The target was a HAD family hydrolase from Treponema.

Target sequence: MLTANIGDIQAVAFDIDGTLYKPLDLHARMMFHFFRFNQFFLQYGIVRSKIHDMGVLDDFYATQAEMLAKRIGCGIDAAKERLERIVYKGLSPFFESIPLCNHVEETFHALHDAGLKIALMSDFPPEQKGGLWGLRKYCDVLLGTETTGALKPSPHPFRVLAEKLGVSPEHILYVGNSVKYDVVGAKDAGMKAAHFEPRWRNLFGMSCRKADISFCDYRQLRKIVLQ

Starting minibinder sequence: MTQEERMKHIADSFKEILNILIKKIDDGEFDENVLFELMFVIALSINLIAYARRSPKGSLDKKVIEELIELLEKVEKKLEEIAKAAKQ

Predicted starting complex, target first:
């Protein structure tokens, strides 16, 4: 068990989108899909932005569908069908060709071999990512925040994650690329936070001071956690 | 909905999402995702403005177009400020 500057870590949880792979690789592959359904994605984006600021919802999918239906001028069932077809199932094929960031698999392997629990948590269903680039075999928990009734940075999905891991939040290192959603969200839930930043953000002085760790290479993360 | 109502709804949605993104920048939440979203909405907004300028009068209110242009200029200024800070 590590007793480094971040304390005793028993589990490492990862955001998926923009953390395990680079955002540009996703955006480049999905550009056609976004432009093909541009008006839908505009309305959807506004709905998602508003939900990020809402509290815990009793029925996340019903609320999302109702808000979207109002904006696009359709029935709730039609909004649900479009969400499923364009977003949840519609985006899934694009992830198959996206390469992981360098050293992600070997980092998961090393953490797993060290006896650490590993989780993935995303504001989208992890199932959307198919085989998870072969990482599934290392993971103890896969959690879509929508199923908890709230999105990041709400502390609620982070607390559900800790429950499913069976680990106190202070012993969980949460890894993500979003300062607001991942770093602040995890810290507000009592977890430690590692901020994954591209090298160009360091060059521009944009490194996150709120995180316990900042890294741009997964070998750095592995070294810090396993020291 | 009439065509005019649909066009106004589209323009209003552009303004709404641009304001959301501007707020993210002001709050220090600028990252690659915000940049991509900005480029996406800017491209769509420019196309809407170009279409409205070529269309017969009454397809889109001039005030709505002017407000959208003002937001695009505000975004441009913020991106210039970020670029200047990045030059070291």
């Amino acid at each position: 068990m590590l007793t480094a500057n971040i304390g005793d870590i028993q589990a490492v949880a990862f955001d998926i989108d923009g953390t395990l792979y680079k955002p540009l690789d996703l955006h480049a592959r999905m550009m056609f899909h976004f432009f093909r359904f541009n008006q839908f994605f505009l309305q959807y984006g506004i709905v998602r932005s508003k939900i990020h600021d809402m509290g815990v919802l009793d029925d996340f999918y019903a609320t999302q569908a109702e808000m979207l239906a109002k904006r696009i001028g359709c029935g709730i069932d039609a909004a649900k069908e479009r969400l499923e077809r364009i977003v949840y199932k519609g985006l899934s094929p694009f992830f198959e060709s996206i390469p992981l960031c360098n050293h992600v698999e070997e980092t998961f392997h090393a953490l797993h071999d060290a006896g650490l629990k590993i989780a993935l948590m995303s504001d989208f269903p992890p199932e959307q990512k198919g085989g998870l680039w072969g990482l599934r075999k290392y993971c103890d928990v896969l959690l879509g925040t929508e199923t908890t009734g709230a999105l990041k940075p709400s502390p609620h999905p982070f607390r559900v994650l800790a429950e499913k891991l069976g680990v106190s939040p202070e012993h969980i290192l949460y890894v993500g690329n979003s300062v607001k959603y991942d770093v602040v969200g995890a810290k507000d839930a009592g977890m430690k936070a590692a901020h994954f930043e591209p090298r160009w953000r360091n060059l521009f002085g944009m490194s996150c001071r709120k995180a316990d760790i900042s890294f741009c290479d997964y070998r750095q993360l592995r070294k810090i956690v396993l020291q | 909905m009439t065509q005019e109502e649909r066009m106004k709804h589209i323009a209003d949605s552009f303004k709404e999402i641009l304001n959301i993104l501007i707020k993210k920048i002001d709050d220090g939440e600028f990252d690659e995702n915000v940049l991509f979203e900005l480029m996406f909405v800017i491209a769509l907004s420019i196309n809407l403005i170009a279409y409205a300028r070529r269309s017969p009068k009454g397809s889109l209110d001039k005030k709505v177009i002017e407000e959208l242009i003002e937001l695009l200029e505000k975004v441009e200024k913020k991106l210039e400020e970020i670029a200047k800070a990045a030059k070291q």

Binding was judged from the interfaces of predicted structures, so both structures and outcomes were computed, not measured.

## Round 1: position 73

Following replacement of binder glutamate 73 to lysine, the complex showed greatly improved predicted binding, and the variant became the working design. Neither side chain at this helix 3 position made a persistent target contact. Elsewhere, binder Glu29 lost its salt bridge to target Lys180. The contacts did not explain the gain.

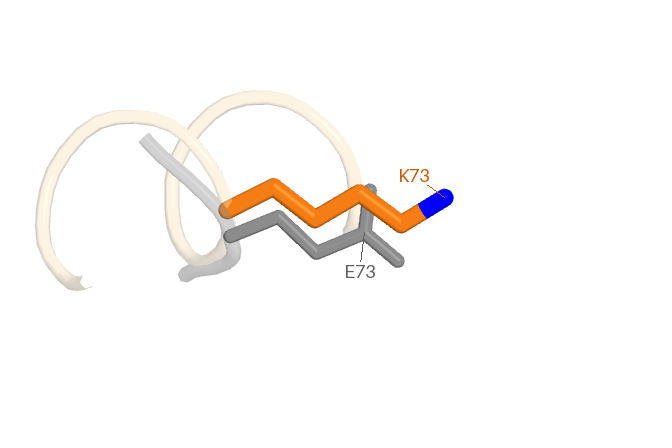
Glutamate 73 (gray) to lysine (orange), with no target residue (blue in other close-ups) near enough to be drawn. Each close-up shows one of several predicted models, with close polar atoms joined by dashes; a bond that most other predictions lack is treated as absent in the text.

## Round 2: position 40

The binder bearing phenylalanine 40 to serine was predicted to fall far short of the working design. Phe40, in helix 2, had rested against target Phe34, Phe35 and Asn38, whereas the variant could not be placed reliably on the target. A small polar side chain probably could not cover this largely aromatic patch.

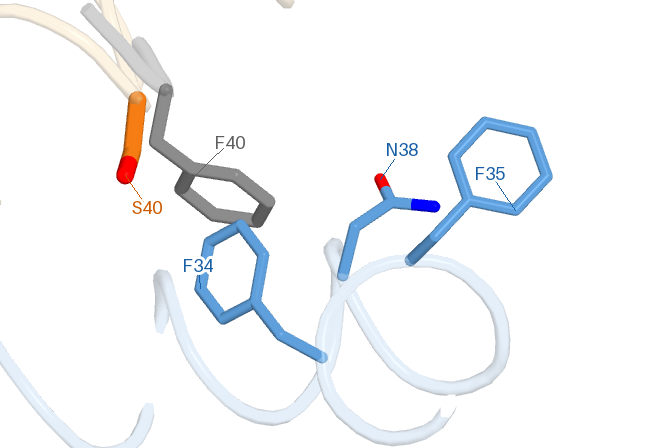
Phenylalanine 40 to serine, with target Phe34, Phe35 and Asn38.

## Round 3: position 20

When assessed for binding, the isoleucine 20 to lysine variant was predicted to bind much less strongly than the working design. Ile20, in helix 1, had lain against target Ser49; with lysine, the binding mode became uncertain. A positive charge may have been unwelcome near target Arg48 and Lys50.

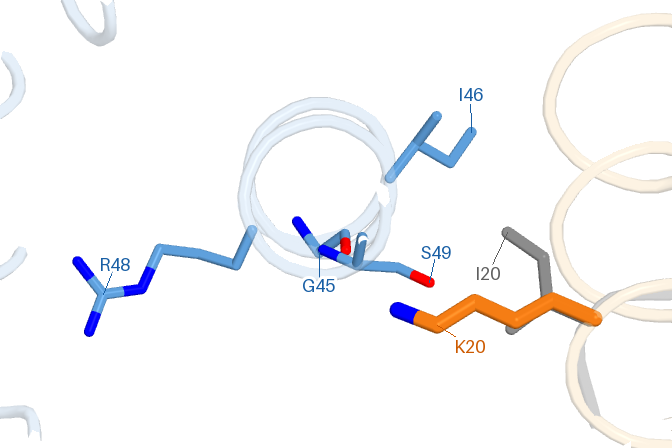
Isoleucine 20 to lysine, overlaid on the earlier design's pose, with target Gly45, Ile46, Arg48 and Ser49.

## Round 4: position 65

Following the isoleucine 65 to valine replacement, predicted binding was essentially unchanged, and isoleucine was retained. Neither residue engaged the target consistently from this helix 3 site, which probably explained why losing a methylene group mattered little.

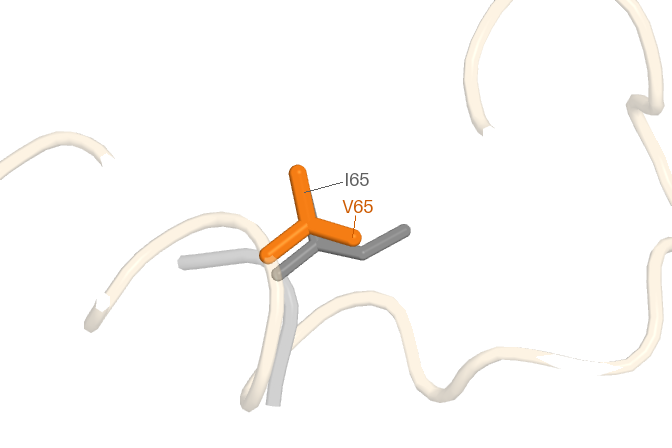
Isoleucine 65 to valine, with no target residue near enough to be drawn.

## Round 5: position 32

The binder bearing glutamate 32 to aspartate underperformed the working design in the predictions. Glu32, in helix 2, had contacted target Pro23. Aspartate kept that contact and added packing and a hydrogen bond with target Trp200, so the contacts offered no clear reason why the shorter acid fared worse.

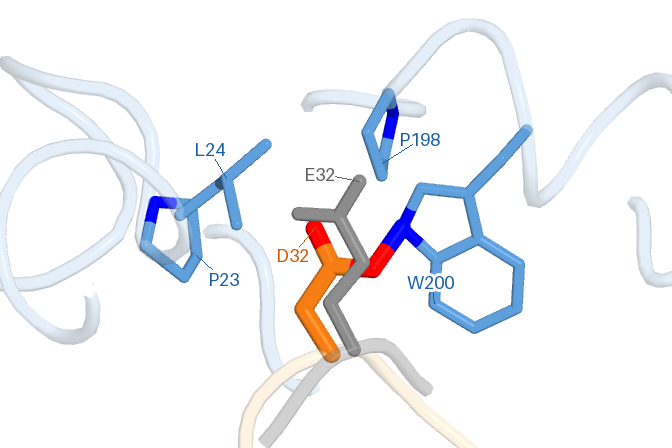
Glutamate 32 to aspartate, with target Pro23, Leu24, Pro198 and Trp200.

## Round 6: position 16

The glutamate 16 to aspartate variant was computed to bind far more weakly than the working design. From helix 1, Glu16 had lain across target Ile46 and formed salt bridges with target Lys50 and Arg71. Aspartate preserved only the Arg71 bridge, suggesting that the site required reach as well as negative charge.

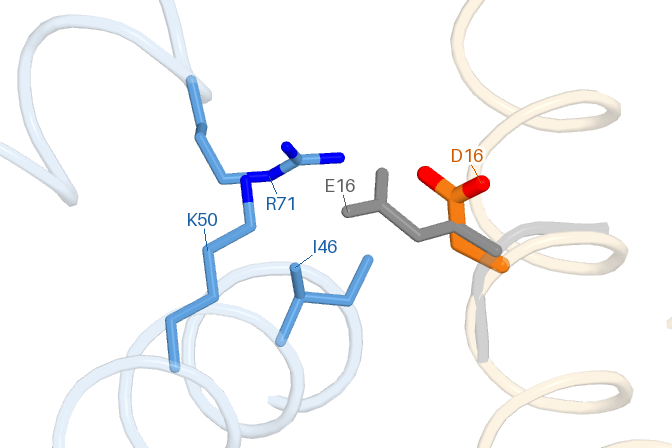
Glutamate 16 to aspartate, with target Ile46, Lys50 and Arg71.

## Round 7: position 17

Following the isoleucine 17 to methionine replacement, modelled binding improved greatly, and Met17 joined Lys73 in the working design. Methionine kept this helix 1 position's contacts with target Leu42 and Ile46 and also reached target Gly45. Its longer, unbranched side chain plausibly filled the space over the glycine. Binder Ile20 also gained contact with target Ile46, while binder Asn33 lost contact with target Pro23.

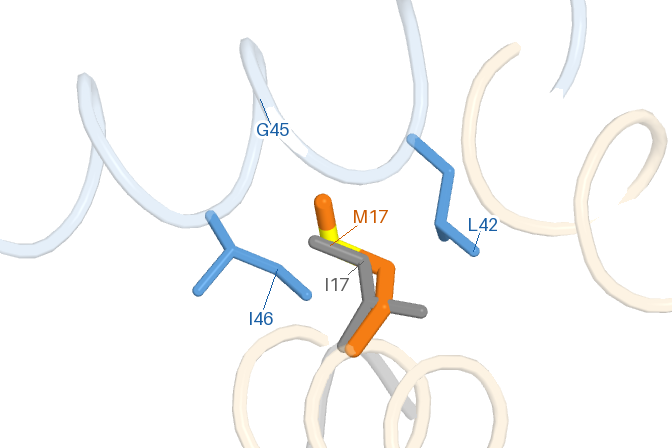
Isoleucine 17 to methionine, with target Leu42, Gly45 and Ile46.

## Round 8: position 16

The binder bearing glutamate 16 to isoleucine was predicted to perform far worse than the working design. Glu16 had contacted target Ile46 and paired with target Lys50 and Arg71, but the variant adopted no dependable orientation. Isoleucine cannot form salt bridges, so this result, like that for aspartate, pointed to a need to engage both basic residues.

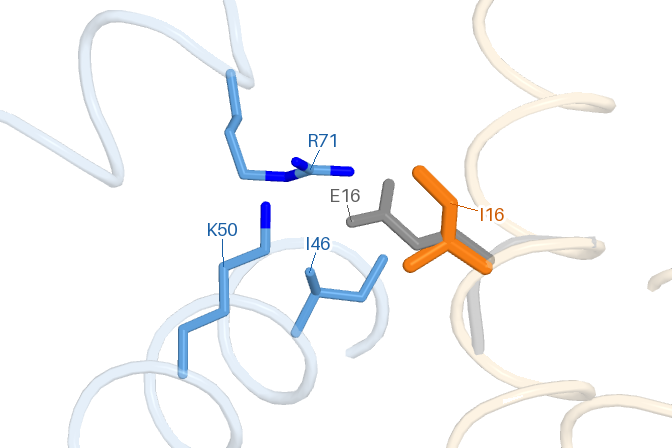
Glutamate 16 to isoleucine, overlaid on the earlier design's pose, with target Ile46, Lys50 and Arg71.

## Round 9: position 32

On assessment, the glutamate 32 to arginine variant was expected to bind much less strongly than the working design. Whereas glutamate had sat against target Pro23, arginine only grazed target Pro23, Leu24, His27 and Trp200. Added bulk or reversed charge may have contributed, although the aspartate result suggested that negative charge alone was insufficient.

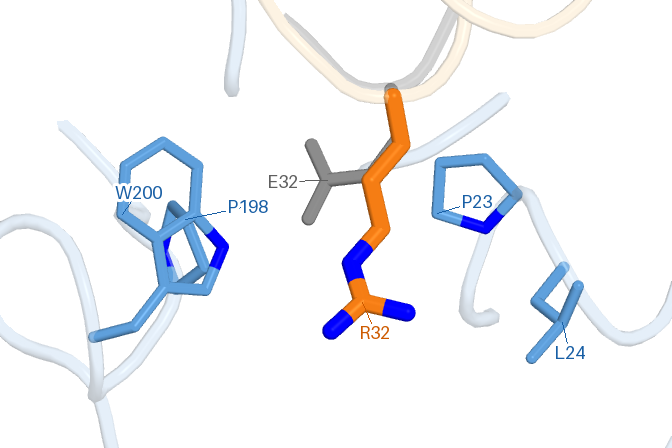
Glutamate 32 to arginine, with target Pro23, Leu24, Pro198 and Trp200.

## Round 10: position 14

Following the phenylalanine 14 to leucine replacement, the complex showed improved predicted binding, and Leu14 was carried into the working design. Both side chains leaned on target Leu42 from helix 1. The smaller aliphatic residue may have fitted more comfortably, but the unchanged contact left the reason open.

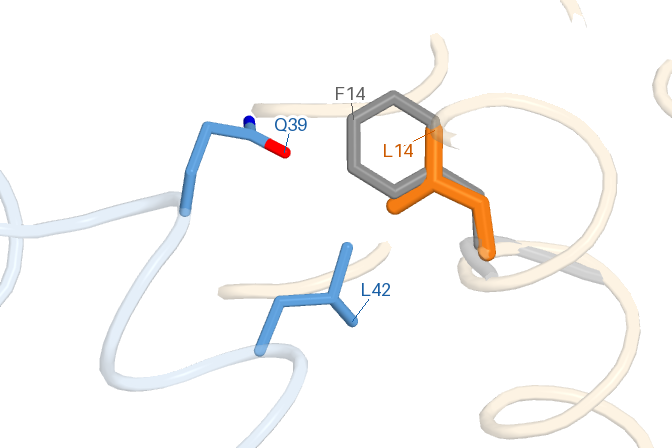
Phenylalanine 14 to leucine, with target Gln39 and Leu42.

## Round 11: position 29

The binder bearing glutamate 29 to tryptophan performed much like the working design in the predictions and was not adopted. In this loop position, glutamate had touched target Lys180, and the indole extended the contact to target Val179 and Val184. Binder Asn33 lost its hydrogen bond to target His27, which may have offset the added packing.

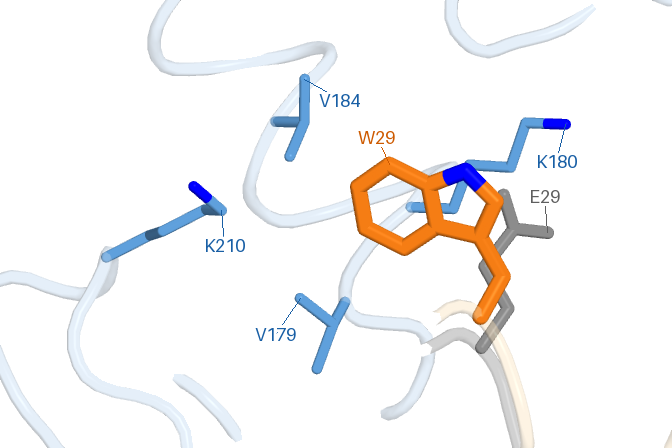
Glutamate 29 to tryptophan, with target Val179, Lys180, Val184 and Lys210.

## Round 12: position 13

The serine 13 to asparagine variant was predicted to bind less strongly than the working design. Ser13, in helix 1, had contacted target Leu42 and hydrogen-bonded to target Gln43 and Arg71. Asparagine retained these interactions and also reached target Ile46.

Elsewhere, binder His9 gained a hydrogen bond to target Gln43, and binder Phe30 and Ile82 met target Phe204, but Phe30 lost its backbone hydrogen bond to target Arg201. The larger side chain may have shifted the binder, though the contacts did not clearly account for the decline.

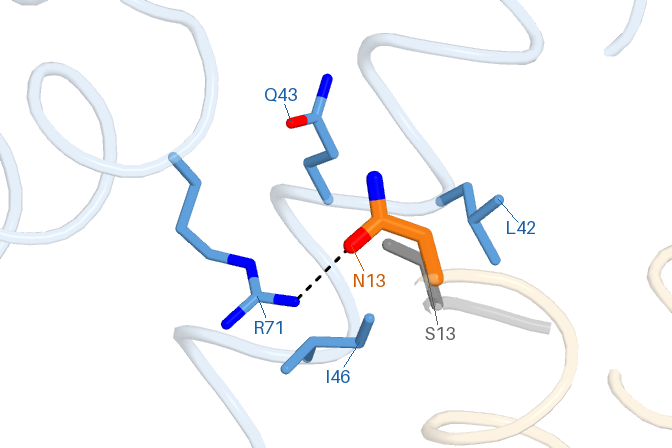
Serine 13 to asparagine, with target Leu42, Gln43, Ile46 and Arg71.

## Round 13: position 86

Following the alanine 86 to glutamine replacement, computed binding stayed about the same, and alanine was kept. Both residues met target Phe204 from helix 3. Binder Glu32 gained a salt bridge to target Arg201 and binder Phe36 reached target Met30 and Met31, while binder Phe30 lost its backbone hydrogen bond to Arg201. These changes apparently either balanced or mattered little.

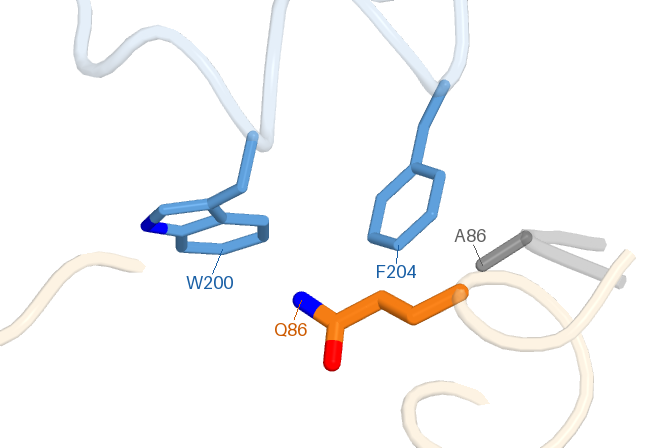
Alanine 86 to glutamine, with target Trp200 and Phe204.

## Round 14: position 9

The binder bearing histidine 9 to glutamate was predicted to perform like the working design, which kept histidine. His9, in helix 1, had hydrogen-bonded to the backbone of target Arg71, whereas glutamate made no lasting contact, suggesting that the bond was dispensable. Binder Phe36 gained contact with target Met30, and binder Phe30 again lost its backbone hydrogen bond to target Arg201.

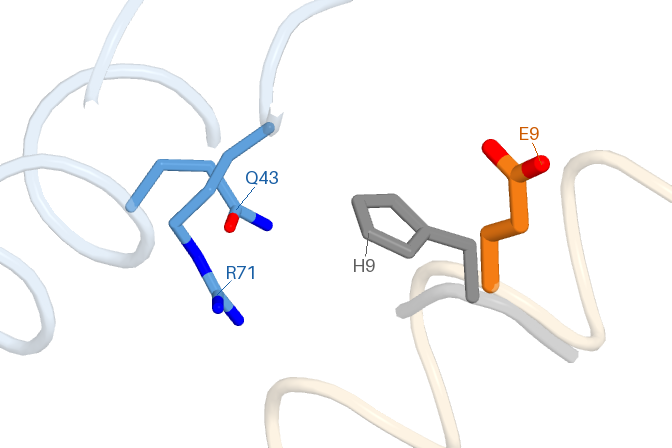
Histidine 9 to glutamate, with target Gln43 and Arg71.

## Round 15: position 29

When assessed, the glutamate 29 to aspartate variant was expected to bind about as strongly as the working design, and it was not carried forward. Both acids rested against target Lys180. Together with the tryptophan result, this suggested a loop position tolerant of differing size and charge.

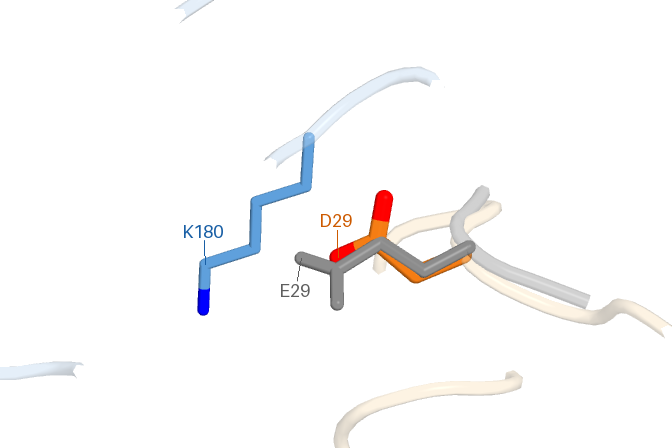
Glutamate 29 to aspartate, with target Lys180.

## Final design and interface preferences

The best design combined glutamate 73 to lysine, isoleucine 17 to methionine and phenylalanine 14 to leucine. Its predicted binding was far better than that of the starting design, and its interface was modelled with confidence.

Final sequence: MTQEERMKHIADSLKEMLNILIKKIDDGEFDENVLFELMFVIALSINLIAYARRSPKGSLDKKVIEELIELLKKVEKKLEEIAKAAKQ

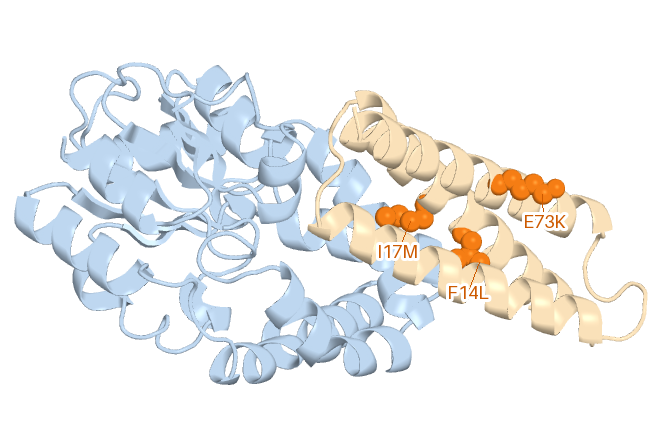
The whole final complex, with the target pale blue, the binder pale orange and side chains that differ from the start as orange spheres.

Along binder helix 1, the predictions favored nonpolar side chains facing the target helix that carries Leu42, Gly45, Ile46 and Ser49: leucine at 14, methionine at 17 and isoleucine at 20. Beside these, they favored a small hydrogen-bonding serine at 13 and a glutamate at 16, long enough to bridge target Lys50 and Arg71. In binder helix 2, they favored glutamate at 32 beside target Pro23 and aromatic Phe40 against target Phe34 and Phe35. Binder Phe36, Ala43 and Leu44 also covered that patch but were not varied.

Away from the interface, lysine was preferred to glutamate at binder position 73 for reasons that remained unclear, while positions 9, 29, 65 and 86 tolerated the replacements tried. The predictions argued against serine at 40, positive charge at 20 or 32, shorter acids at 16 or 32, isoleucine at 16 and asparagine at 13. Additional contacts alone did not reliably improve predicted binding.